Scientist: The target is a DUF4902 domain-containing protein from Sphaerotilus, possibly just one domain of it: MSSETLRTALHEARLLGADRPWTPPTPATEAEAERLLALLATEPAWPPGEIEVQPDGAIHLGWEAGERGWVTLSVDGHALLTHSAVIDGDEYTLAEPWDGRSLTDWAAEVLRRLWAQPAQPGRTGDSPGAQPKAT

The starting design is a 66-residue minibinder: SRLTEEERERIREKAREQLYDAYEVFKKLLEEAKKNGSGQSVIVRIHKAYRKRFRRLLRDYRAAMQ

Co-folded model of the target and the binder:
Amino acid sequence: MSSETLRTALHEARLLGADRPWTPPTPATEAEAERLLALLATEPAWPPGEIEVQPDGAIHLGWEAGERGWVTLSVDGHALLTHSAVIDGDEYTLAEPWDGRSLTDWAAEVLRRLWAQPAQPGRTGDSPGAQPKAT
Amino acid sequence: SRLTEEERERIREKAREQLYDAYEVFKKLLEEAKKNGSGQSVIVRIHKAYRKRFRRLLRDYRAAMQ
């Protein structure tokens, strides 16, 4: 599933990058993205909500948690794992050396925080229906 | 919807320009922030704005191509 999503994103980027100074992802970048997806397959955050190829050839994996915030993990083929995130008003950004064997401490931490207390998307109340529904 | 090939290429060209422009603005803002020694909050705000704009443009492209 996420492997197919990555392939679809790569195909889309090739179409969008034609005749522009877009840089296609290198094989190293693609390998890093595949490795990152494999590491994430056992995480509570699986799967990422989006896979987006950037005009500079980086590949972003993204998660959104509504008003709680979002996380982006990025690979660029240079053995760096970059995160940028906002979680419950707290801001995180860091690029760390990465050997592809595990999530870096901070990437694992930001993903863990995003899922530590999921937002409550709906009400669990059983309103009898006499109350007017607010617009 | 059924688009002609000409219409598809026109939609693609519009999306290419918009996405690349958003990326270039992001790069310039990020470079300036780093040169100015801006704090983490400024850096994250730049990432947030880019992420929101890029995703919106990509969604608009996908919707137009259906």

Where do they meet?

Colleague: The binder's first helix lies along target L15, L16 and the loops carrying R20 to W22, P55 and D56. Its second crosses strands bearing E50, E52, Q54, E64, W70, S84 and E91, and reaches helical E12. All structures and outcomes here are computed predictions of the interface, with nothing measured. Each mutant is built on the running best and compared with it.

Scientist: Is Y50W positive, negative or null for affinity?

Colleague: Negative, by prediction. The tryptophan keeps the second-helix tyrosine's hydrogen bond to target Q54 but leans on P55 instead. Binder Y23 loses its hydrogen bond to target D56, and binder Q40 leaves target E91 and T93. The bigger ring may unsettle the wider fit.

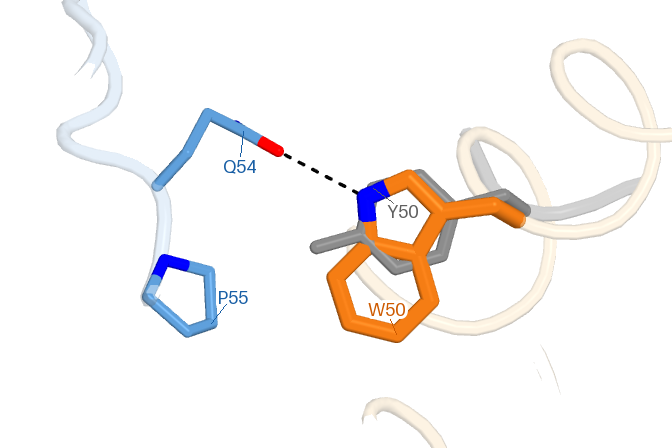
Y50W beside target Q54 and P55, with the old side chain gray, the new one orange and target residues blue. In every panel, a dashed line is a polar contact in that particular model; a bond that most other predictions lack is treated as absent in the text.

Scientist: True or false: L58Y boosts affinity.

Colleague: False; predicted affinity stays level. The second-helix leucine rests against target E52, whereas tyrosine touches E12 and L16 and hydrogen-bonds to E12. That looks like an even trade.

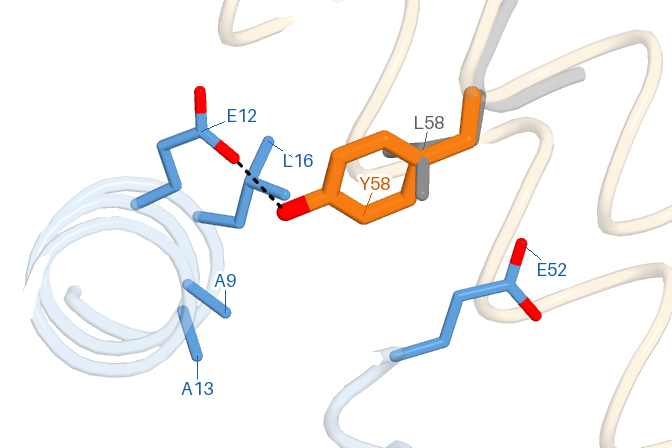
L58Y with target E12, L16 and E52.

Scientist: I'm worried Y20I+R59K+R62Y might hurt binding. Should I be?

Colleague: Yes, binding is predicted to worsen. On the first helix, isoleucine keeps the contact with target P21 and adds W22. On the second, neither residue at 59 has a lasting partner, and Y62 touches target E12 without arginine's salt bridge. Losing that charge pair or the ring at 20 could be responsible.

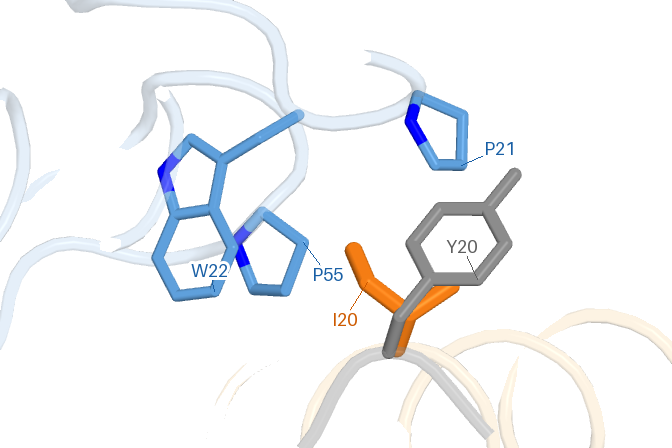
Y20I near target P21, W22 and P55.

Scientist: Which way does binding move with Y23K?

Colleague: Nowhere much, in the prediction. Like the first-helix tyrosine, lysine lies against target P55 and D56. It replaces the D56 hydrogen bond with a salt bridge and hydrogen-bonds to target Q54, while binder F54 leaves P55. The polar gains may merely offset lost ring packing.

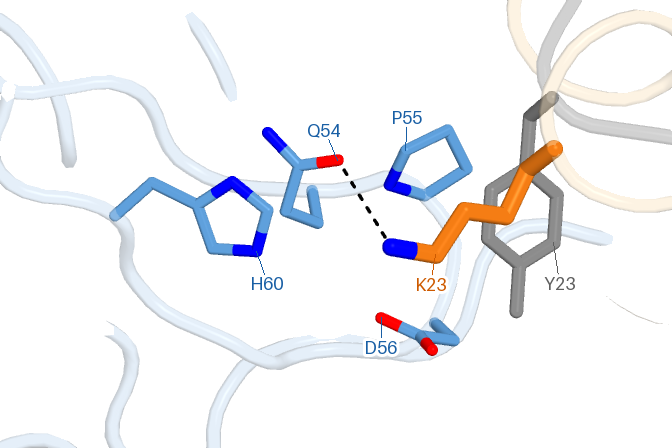
Y23K among target Q54, P55, D56 and H60.

Scientist: How would you rate Y50V?

Colleague: Strongly negative, as computed. No reliable bound arrangement emerges, so I can't describe new contacts. Valine is short and cannot offer tyrosine's side-chain hydrogen bond to target Q54. Since tryptophan also falls short, both size and polarity probably matter here.

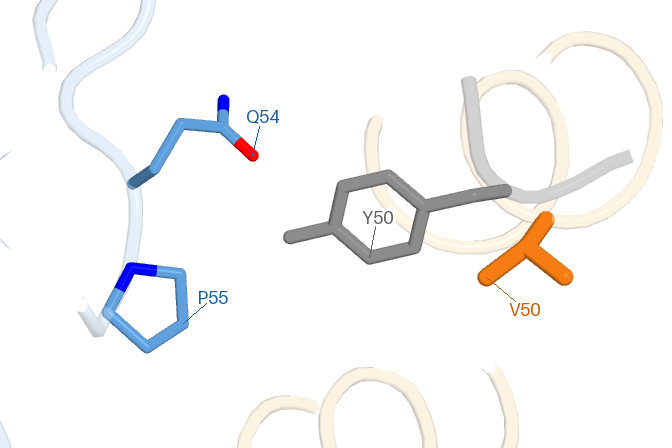
Y50V with target Q54 and P55.

Scientist: True or false: R16M+R51K+R55N raises affinity.

Colleague: False; predicted affinity drops sharply. Binder R16 hydrogen-bonds to the target backbone at L15, L16 and A18, whereas methionine only rests against R20, P21 and W22. K51 forms salt bridges to target E50 and E64 but gives up arginine's contacts with W63, W70 and T72. N55 offers a hydrogen bond to target E50 in place of salt bridges to E50, E52 and E64. Removing charge from that acidic patch is a plausible cost, though the mutations aren't separated.

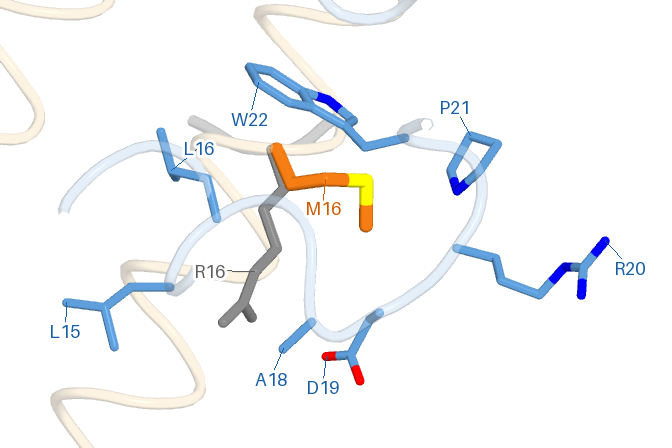
R16M along the target stretch from L15 to W22.

Scientist: Should I worry about Y20R?

Colleague: Yes, binding is expected to weaken. Both side chains touch target P21, and binder R55 even adds packing with target E52, so the contacts don't explain it. Aromatic rings often stack well on proline, which would also fit the loss in the mutant containing Y20I.

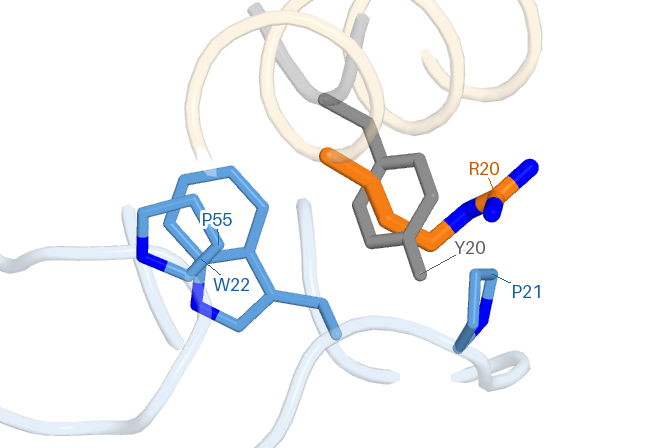
Y20R near target P21, W22 and P55.

Scientist: Where does Y61F take binding?

Colleague: It stays flat in the prediction. Either ring, late in the second helix, sits against target E12 and L16, so the hydroxyl seems dispensable.

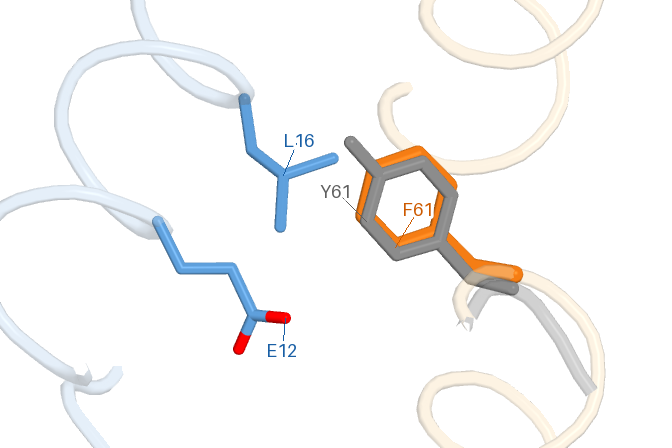
Y61F against target E12 and L16.

Scientist: Positive, negative or null for R16E+L19P+S41A?

Colleague: Null, the prediction suggests. Glutamate at 16 loses arginine's backbone hydrogen bonds and finds no stable partner. Proline at 19 keeps target L16 but loses W22, and alanine at 41 cannot hydrogen-bond to target E91. Binder Y20 and R55 gain packing with target P55 and E52, respectively, perhaps compensating. That tolerance is surprising, as proline usually strains a helix.

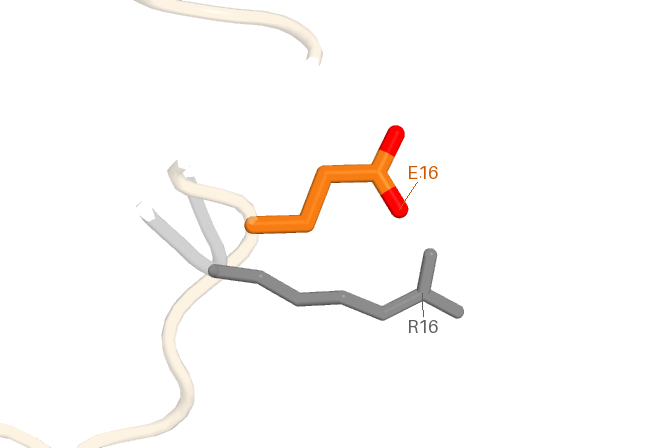
R16E, with the old binder overlaid on the new pose and no target residue near enough to draw.

Scientist: True or false: L58V strengthens binding.

Colleague: False; computed affinity is about the same. The shorter valine drops leucine's contact with target E52 and gains nothing. With tyrosine also neutral, this position seems to contribute little.

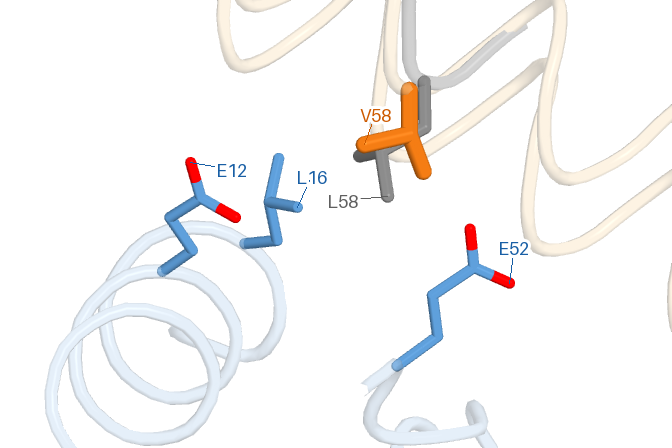
L58V with target E12, L16 and E52.

Scientist: Could S41G wreck binding?

Colleague: No, it's predicted to leave binding alone. Glycine only grazes target E91, where the second-helix serine makes a hydrogen bond, and binder R55 settles against target E52. The lost bond is apparently worth little.

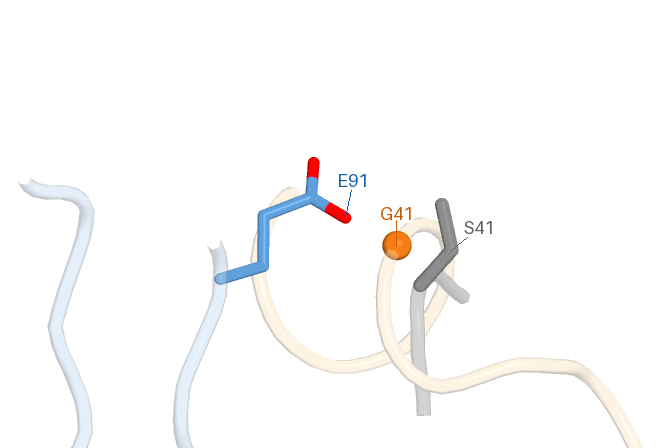
S41G beside target E91.

Scientist: Which direction with Y23W?

Colleague: Upward, by prediction, and this becomes the running best. Tryptophan stays against target P55 and D56, although the D56 hydrogen bond goes, as does the one from binder R51 to target T72. Given that lysine's salt bridge brings no gain, I infer that broad ring coverage matters more on this loop than polar pairing.

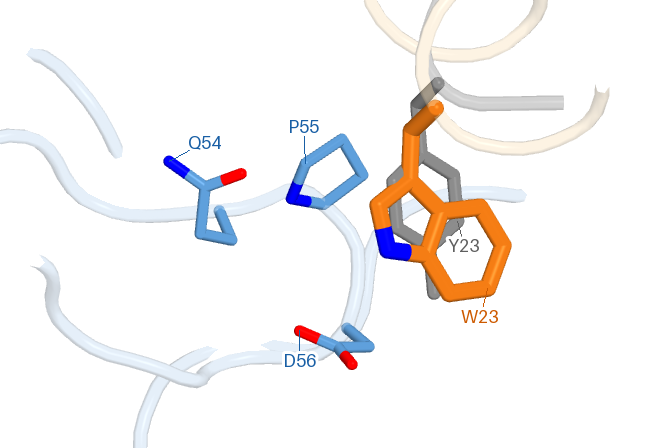
Y23W beside target Q54, P55 and D56.

Scientist: What's your rating for S41T?

Colleague: Null, as modelled. Threonine keeps serine's hydrogen bond to target E91 and adds some packing there. No replacement tried at 41 shows much effect, so we keep serine.

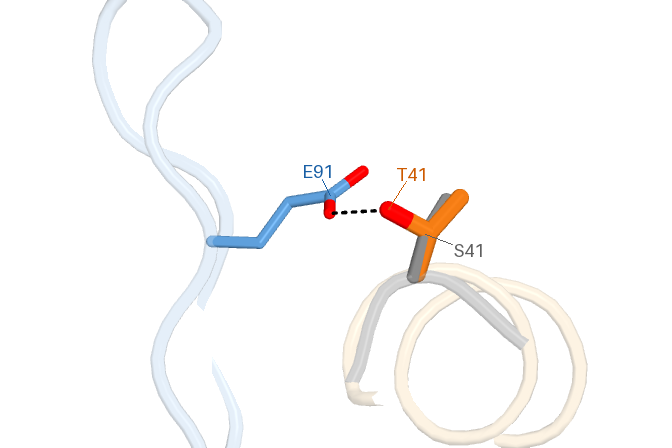
S41T beside target E91.

Scientist: True or false: H47D improves affinity.

Colleague: True, predicted affinity goes up, and it joins Y23W in the running best. The second-helix histidine merely touches target S84, while aspartate accepts a hydrogen bond from it. The binder also shifts: its K48 gains target V86 and its R51 gains packing with T72, while its R16 trades W22 for the A18 backbone and its Q40 loses the E91 backbone bond. The benefit could come from the new bond or the repositioning.

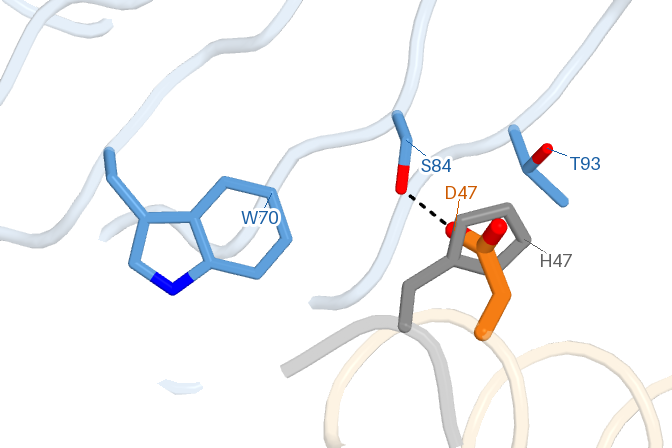
H47D with target W70, S84 and T93.

Scientist: Is R45S+K48Q+R51L cause for concern?

Colleague: No, it's predicted to enhance binding, and all three second-helix mutations enter the running best. Neither residue at 45 holds on to the target. Glutamine at 48 stays against target W70, giving up lysine's V86 contact and E91 salt bridge for hydrogen bonds to S84 and the A85 backbone. R51, which by now hydrogen-bonds to target H60, S74 and S84, becomes a leucine resting on W70. Neutral side chains may suit that aromatic surface by avoiding buried charge, but no single mutation can take the credit.

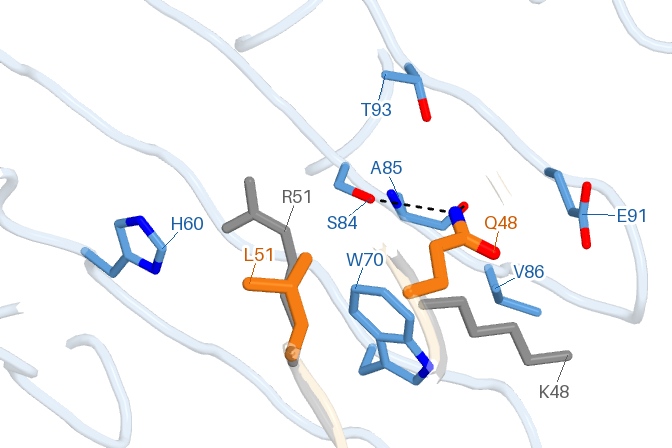
K48Q and R51L near target H60, W70, S84, A85 and E91.

Scientist: How does binding move with I43V+Y50E+L58F?

Colleague: Steeply downward, in the prediction, and the binder docks differently. Binder position 43, previously without a lasting contact, now meets target L16, E50 and E52 and bonds backbone to backbone with R14. Glutamate at 50 loses the hydrogen bond to target Q54 and just brushes T8, while phenylalanine at 58 leaves target E52 for W46. I suspect Y50E, given the other losses at 50, but it isn't isolated.

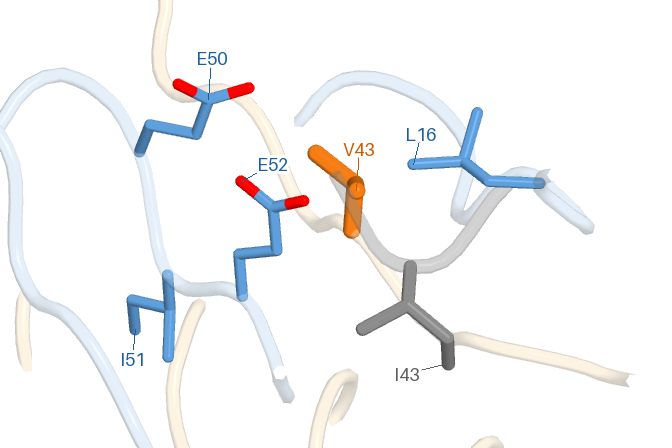
I43V near target L16, E50, I51 and E52, with the old binder overlaid on the new pose.

Scientist: How do you rate R59E?

Colleague: Strongly negative, by prediction. Though unengaged earlier, this second-helix arginine forms salt bridges to target E50 and E64 in the running best. Glutamate makes no lasting contact and is probably repelled. Binder Q48 also loses its hydrogen bonds to target S84 and A85, and contacts gained by binder R16, L19 and Q40 don't make up the difference.

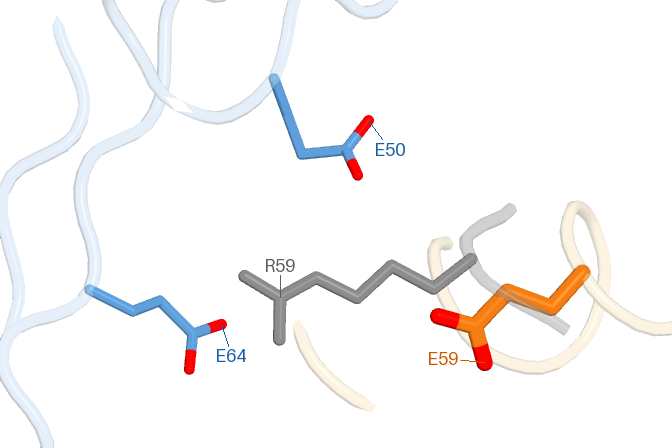
R59E near target E50 and E64.

Scientist: So which design is best overall?

Colleague: The one carrying Y23W+R45S+H47D+K48Q+R51L. It is predicted to bind far better than the start, with a confidently modelled interface: SRLTEEERERIREKAREQLYDAWEVFKKLLEEAKKNGSGQSVIVSIDQAYLKRFRRLLRDYRAAMQ

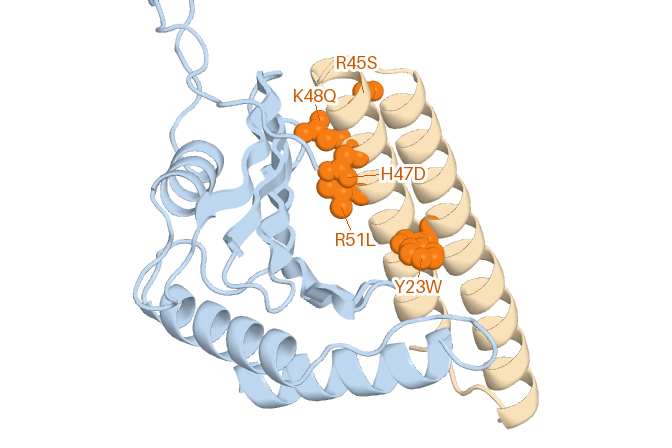
The whole final complex, with the target pale blue, the binder pale orange and side chains that differ from the start as orange spheres.

Scientist: What does this target want from a binder?

Colleague: The predictions favor aromatic rings along its proline-bearing loops: binder Y20 on target P21 and binder W23 on P55 and D56. They favor tyrosine at binder 50, hydrogen-bonded to target Q54, and positive charge from binder R55 and R59 facing the acidic E50, E52 and E64 patch. Binder R62 pairs with target E12, though neither it nor R55 is changed alone.

Around target W70 and S84, they favor binder Q48 for hydrogen bonding and L51 for nonpolar packing, introduced together with S45. D47 helps when added, although its S84 bond doesn't persist in the final model. Binder positions 41 and 58 look tolerant, and either phenylalanine or tyrosine serves at 61.

They argue against replacing Y50, removing the ring at 20, or putting negative charge at 59. An added hydrogen bond or salt bridge does not by itself ensure better predicted binding, and a residue that is idle in one pose can matter once the binder shifts.